User: What surface does this 93-residue minibinder cover on its target, a phage protein from Betaproteobacteria?

Target: MSSYYVVSVNHTHRRHKYITFWRPDDRGYCWALSNAGKYAEANIRAHLGYYNSGCSSIAVRCQIVDPLGVAPIPGHHDFDAGPVVENTRANWKVLLANMVTQPQYKPHPLFKGARRAEWEMA

Starting binder: SAEAALEALRRRMYGEAIALARERMRASGSDTVDEDAVMAEVIERNRGELFRLYRELHGDTPELEEDFREYLEELKTELLVRYGEYAEEVRRQ

Computed backbone of the complex, before any changes:
Amino acid sequence: MSSYYVVSVNHTHRRHKYITFWRPDDRGYCWALSNAGKYAEANIRAHLGYYNSGCSSIAVRCQIVDPLGVAPIPGHHDFDAGPVVENTRANWKVLLANMVTQPQYKPHPLFKGARRAEWEMA
Amino acid sequence: SAEAALEALRRRMYGEAIALARERMRASGSDTVDEDAVMAEVIERNRGELFRLYRELHGDTPELEEDFREYLEELKTELLVRYGEYAEEVRRQ
């Protein structure tokens, strides 16, 4: 049975070291994969506009994400929970290539070197 | 230093977030809280001091306000993640 992580596009920011994931049961956020929710594919596909909107979230199979995990930088966040996924262009490229389906809105992830989002220009 | 003062303020804000969340749960009788609203309020309570320290650290540039807005979004995410860690630890106890 395939499980998915939900990646938070809108809560991963340019200067954050790690990509942000959703906790279980839609209840919050985390950096550590050990704390991330593993969502059933049926649930993801029944609610794609929520779990895979593109602008806020994308859903990616756990087997794709897990190999990207690395040990956290000690002392960076509470409990040094890990593994974590570094917030890099390369890691985002893998995630975007493996979304459960094409989302309604094109994702614009932020990592070091990414272009500033249009909302910044009020 | 402005950097040290800003780090100290962020640490206090995390404590403030926990306190505010606990108070709202007590008042409503719920064991959950609207975390986004809590963090938004904690940030708003400290916005003036955050801005003064941020400006002292980074200078008065043409991009200051836009950069500060982005900084606040980053901070809100950090508060949400840290609160999630706290809430999970409390649940395990």

Advisor: It covers mostly loops, including a stretch rich in histidine and arginine (H11, H13, R14, R15, H16) and a hydrophobic patch (Y29, C30, W31). The binder meets them mainly with helix 3. Every structure here, and every gain, loss or tie, is a computational estimate rather than a measurement. Each step is compared with the template, the best design so far.

User: What comes of changing A to R at position 19, E to Q at 74, V to I at 81 and E to G at 85?

Advisor: The combination underperforms in silico and is dropped. On helix 3, E74 lies against target H13, R15 and H16, with a salt bridge to R15 and a backbone hydrogen bond to H16; Q74 keeps only the H13 contact. I81 covers the same patch as valine, G85 gives up target D78 and grazes R23, and position 19 on helix 1 makes no lasting contact. Losing the salt bridge may matter, but this step cannot separate the changes.

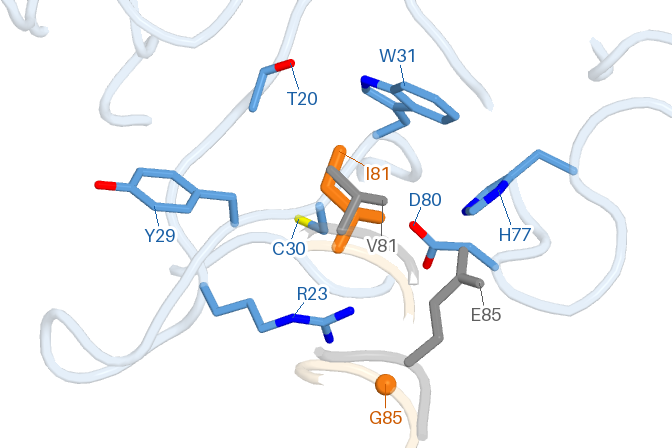
V to I at 81 and E to G at 85 near target R23, Y29, C30 and W31, with old side chains gray, new ones orange and target residues blue. Dashes in these pictures mark polar contacts in a single prediction; the discussion ignores those that don't recur across predictions.

User: And E to I at position 73?

Advisor: That is a large predicted loss. E73, on helix 3, makes a backbone hydrogen bond to target H13, whereas the variant has no reliable binding pose. Isoleucine branches close to the backbone and may suit this helical site poorly.

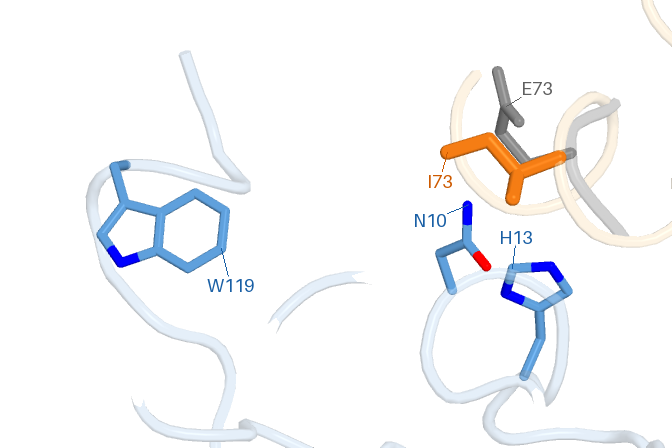
E to I at 73, with target N10, H13 and W119.

User: What about E to D at position 74?

Advisor: The calculation strongly disfavors it. Aspartate keeps the charge but is one carbon shorter, and it only brushes target H13, R15 and H16. The salt bridge and backbone hydrogen bond go, as does binder E78's hydrogen bond to H16. Reach seems important in this template.

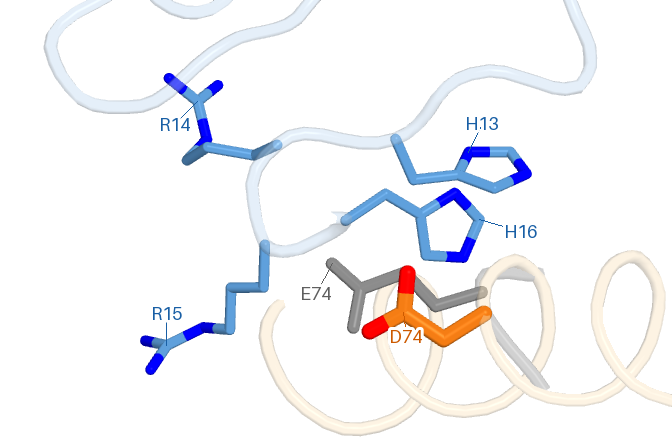
E to D at 74, beside target H13, R15 and H16.

User: How does D to E at position 36 fare?

Advisor: It outperforms the template in silico and is carried forward. D36, on helix 2, has no stable target contact, while E36 hydrogen-bonds to target H11 and Y29. The extra carbon probably brings the carboxylate within reach, adding an anchor outside helix 3.

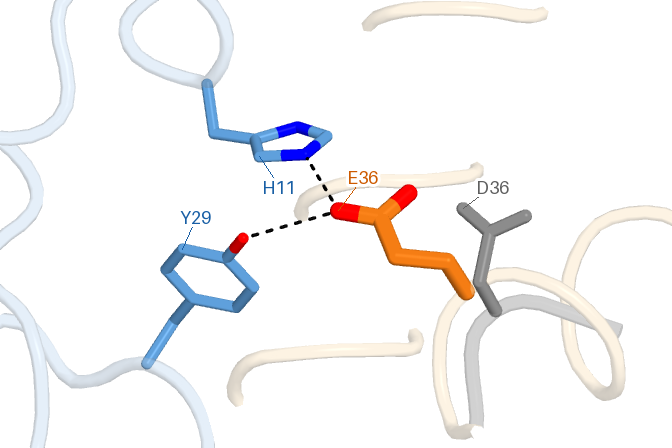
D to E at 36, with target H11 and Y29.

User: What does E to G at position 85 do alone?

Advisor: It gives a predicted gain and joins the template. E85, on helix 3, sits near target D78, another negative charge; glycine just grazes target R23. Relief of that repulsion plausibly outweighs the loss of binder E74's backbone hydrogen bond to H16. This change was part of the losing first step, so a combination can hide a useful member.

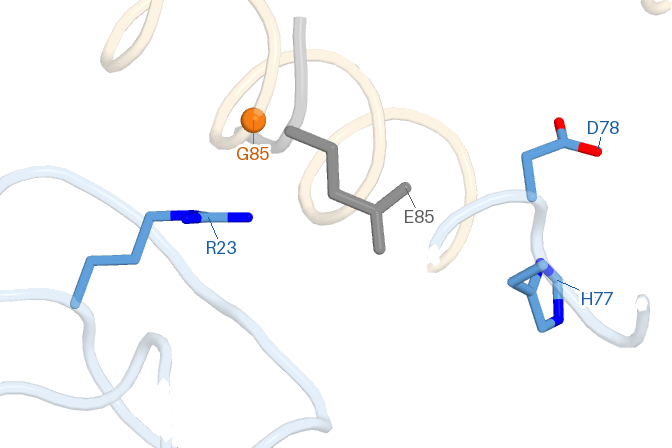
E to G at 85, near target R23, H77 and D78.

User: Suppose A becomes E at position 5, with E to R at 66, E to Q at 73 and R to E at 82?

Advisor: The calculation favors the set, and all four enter the template. Positions 5 and 66 have no persistent contact before or after. Q73 keeps the backbone hydrogen bond to target H13, position 82 loses a faint contact with target D78, and binder loop residue T32 settles against target R27. These contacts do not clearly explain the gain, and no single change can take credit.

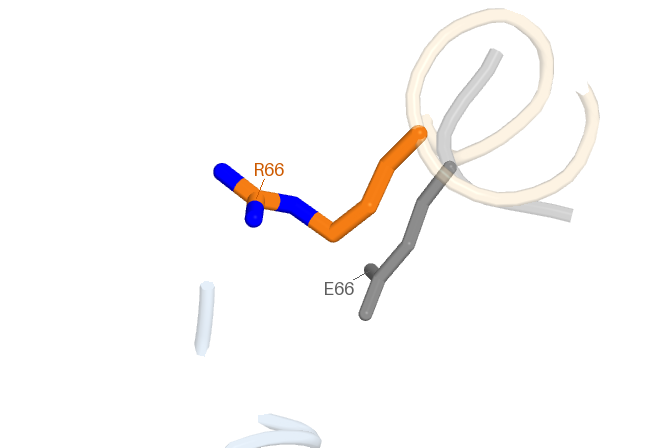
E to R at 66, with no target residue close enough to draw.

User: Does E to D at position 88 matter?

Advisor: It is about neutral in silico, so E88 stays. Both acids form a salt bridge from helix 3 to target R23, and aspartate also rests against it. Either length appears adequate.

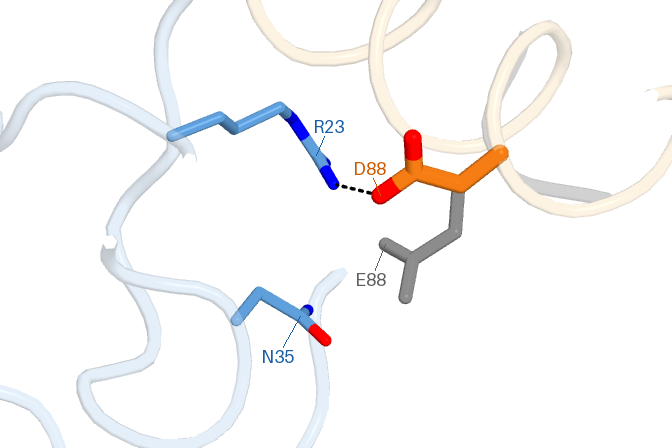
E to D at 88, with target R23 and N35.

User: What follows from V to H at position 81?

Advisor: A large predicted loss follows. V81 nestles against target Y29, C30 and W31, and with histidine the binder cannot be placed confidently. A bigger, more polar ring probably fits this hydrophobic patch badly.

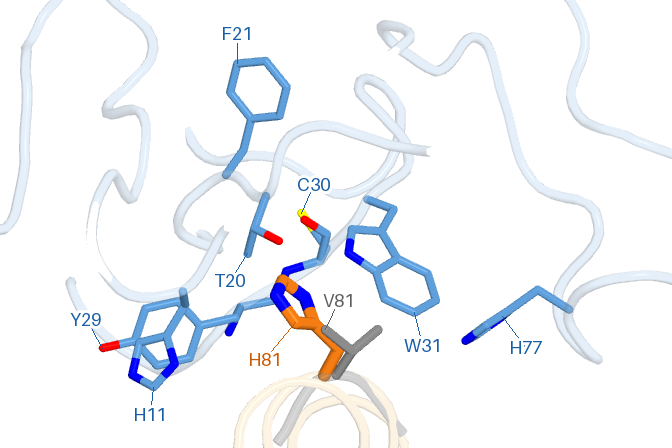
V to H at 81, overlaid on the earlier pose, near target Y29, C30 and W31.

User: How does E to D at position 74 behave in the current template?

Advisor: This time the calculation finds little difference, and E74 is retained. D74 keeps the salt bridge to target R15 and contact with H13 and H16, though it no longer lies snugly on R15, and binder E70 loses its bridge to R14. The intervening changes may help the interface tolerate the shorter acid.

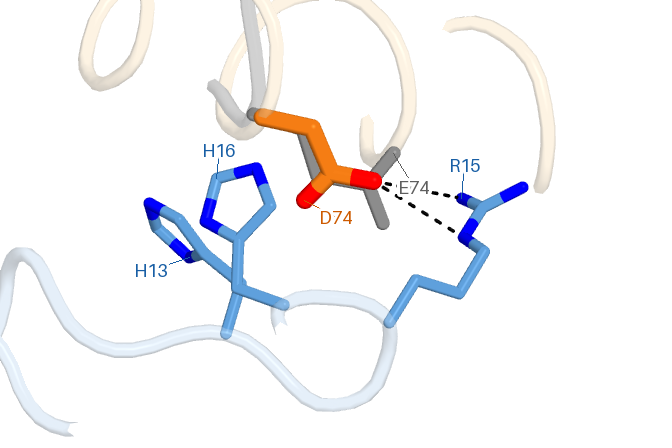
E to D at 74, with target H13, R15 and H16.

User: And Y to L at position 71?

Advisor: The variant roughly ties in silico and is not adopted. Either side chain on helix 3 only skims target R15, suggesting that the ring adds little to the interface.

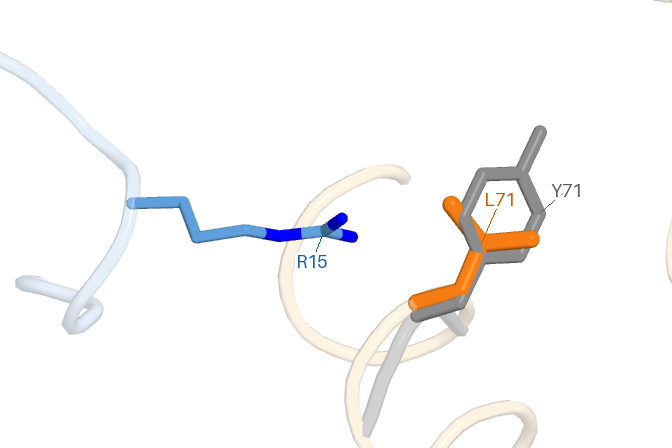
Y to L at 71, beside target R15.

User: What happens with E to Y at position 78?

Advisor: It underperforms by a wide margin in silico. Binder E78 lies against target H16 and hydrogen-bonds to it, whereas tyrosine merely brushes target W31. Binder E74 regains its backbone bond to H16, but T32 leaves target R27, and E70 and E88 lose their salt bridges. The bulky ring may shift how the whole binder sits.

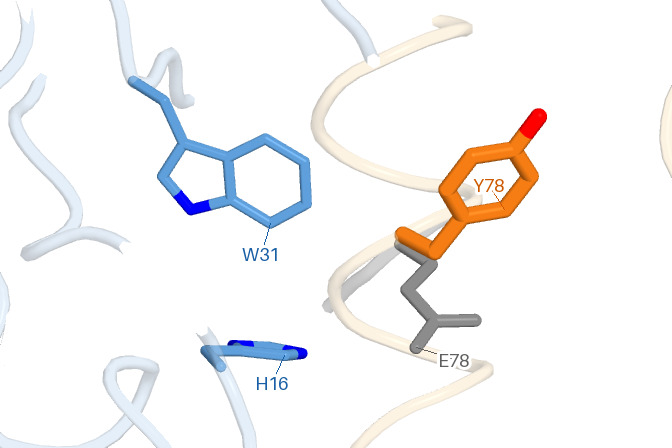
E to Y at 78, with target H16 and W31.

User: How about T to M at position 77?

Advisor: This is heavily disfavored by the calculation. T77, on helix 3, hydrogen-bonds to target H11 and H13 and fits against both and H16. Methionine yields no dependable pose, probably because it lacks the hydroxyl and needs more room.

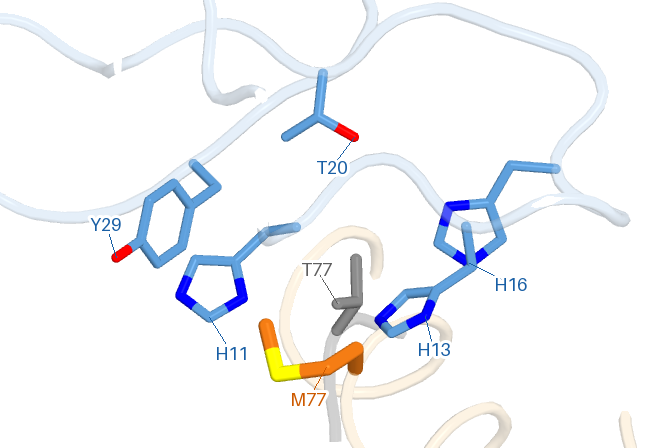
T to M at 77, among target H11, H13 and H16.

User: What does Q to L at position 73 bring?

Advisor: No clear predicted gain or loss, so Q73 remains. Leucine keeps the backbone hydrogen bond to target H13, while binder E78 picks up target W31 and T32 loses R27. Since leucine is tolerated, isoleucine's earlier loss looks more like a matter of shape than of hydrophobicity, although the templates differ.

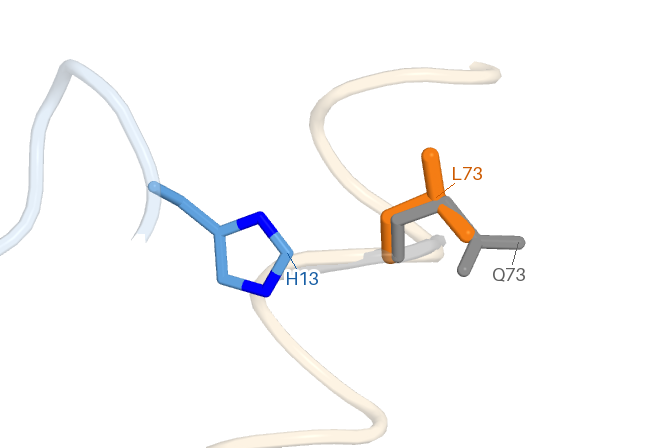
Q to L at 73, beside target H13.

User: And L to S at position 80?

Advisor: The predicted loss is large. Binder L80 leans on target Y29, which serine hardly reaches. Binder E36 also loses its hydrogen bond to Y29, and E88 its salt bridge to R23. Leucine's nonpolar bulk likely steadies this part of the interface.

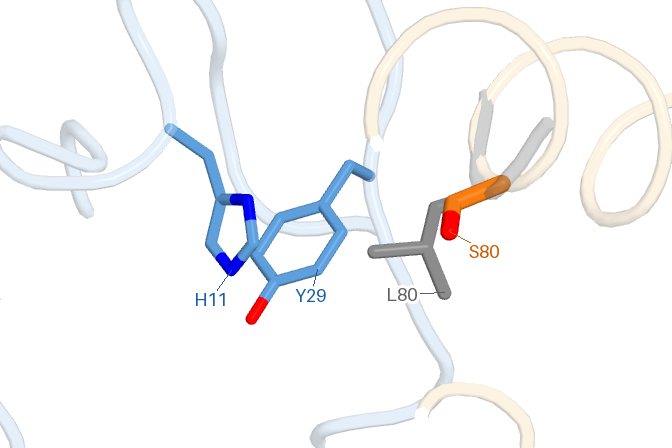
L to S at 80, with target H11 and Y29.

User: What about E to K at position 70, E to F at 74, V to H at 81 and E to R at 88 together?

Advisor: They underperform severely in silico. No trustworthy pose emerges once the acids paired with target R14, R15 and R23 are gone, along with the valine on the hydrophobic patch. Histidine at 81 is already very costly alone, so the share of the others is unknown.

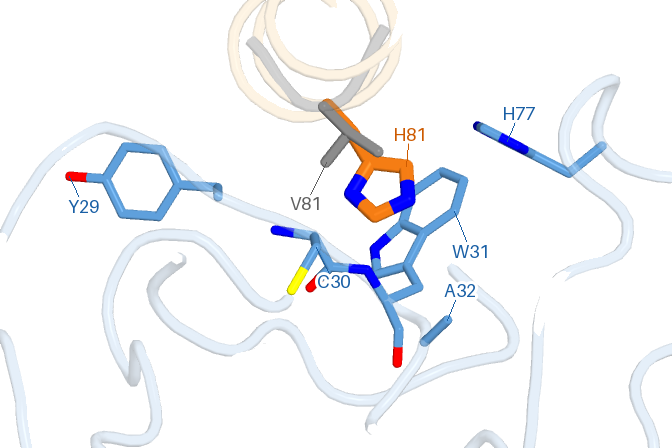
V to H at 81, with this variant overlaid on the earlier pose, near target Y29, C30 and W31.

User: How does V to A at position 81 compare with the template?

Advisor: It is strongly disfavored by the calculation. Valine's contacts with target Y29, C30 and W31 give way to an uncertain pose. Alanine suits helices but is presumably too small to fill this site.

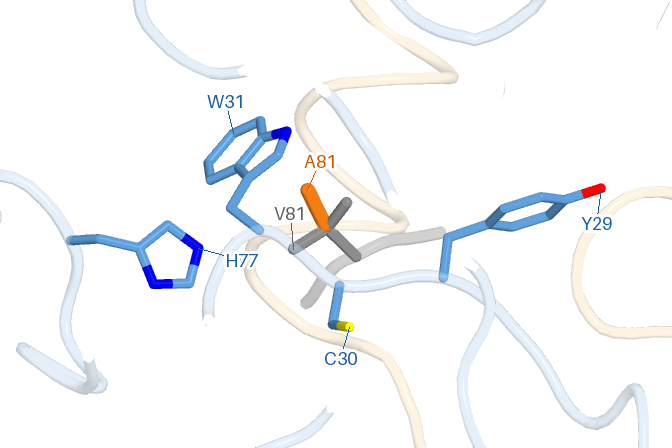
V to A at 81, overlaid on the earlier pose, beside target Y29, C30 and W31.

User: And E to R at position 70?

Advisor: That gives a predicted loss, and E70 stays. The glutamate on helix 3 forms a salt bridge with target R14, while arginine only grazes target E120. The broken charge pair is the likely cost.

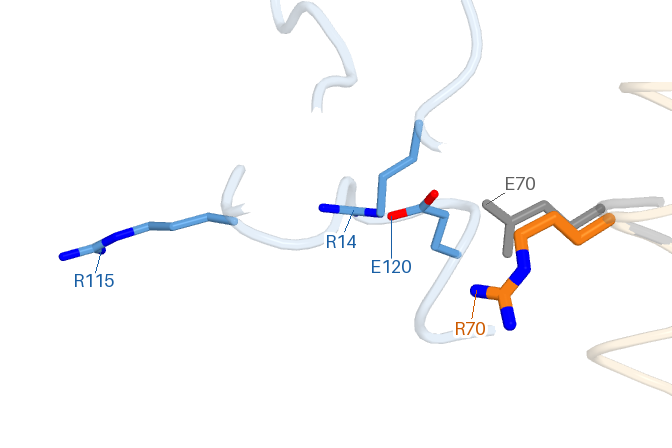
E to R at 70, with target R14, R115 and E120.

User: Which design comes out best, and what does this target want?

Advisor: The best is the template carrying E5, E36, R66, Q73, E82 and G85. It far outperforms the start in silico and has a confidently predicted interface.

Its sequence: SAEAELEALRRRMYGEAIALARERMRASGSDTVDEEAVMAEVIERNRGELFRLYRELHGDTPELERDFREYLQELKTELLVEYGGYAEEVRRQ

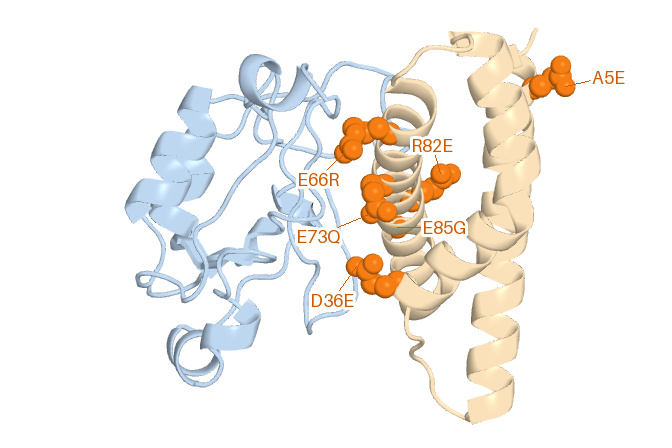
The final complex, with the target pale blue, the binder pale orange and side chains that differ from the start as orange spheres.

The predictions favor a closely fitted core on helix 3: a small hydroxyl-bearing T77 among the target's histidines, a compact hydrophobic V81 on Y29, C30 and W31, and a larger nonpolar L80 on Y29. Binder glutamates supply hydrogen bonds, E78 to target H16 and E36 to H11 and Y29.

Around that core, they favor acids at binder positions 70, 74 and 88, facing target R14, R15 and R23. Glutamate is the safer choice at 74, while either acid serves at 88. Positions 71 and 73 both accept leucine.

The calculation disfavors histidine or alanine at 81, methionine at 77, tyrosine at 78, serine at 80, isoleucine at 73, a positive charge at 70, and an acid at 85 beside target D78.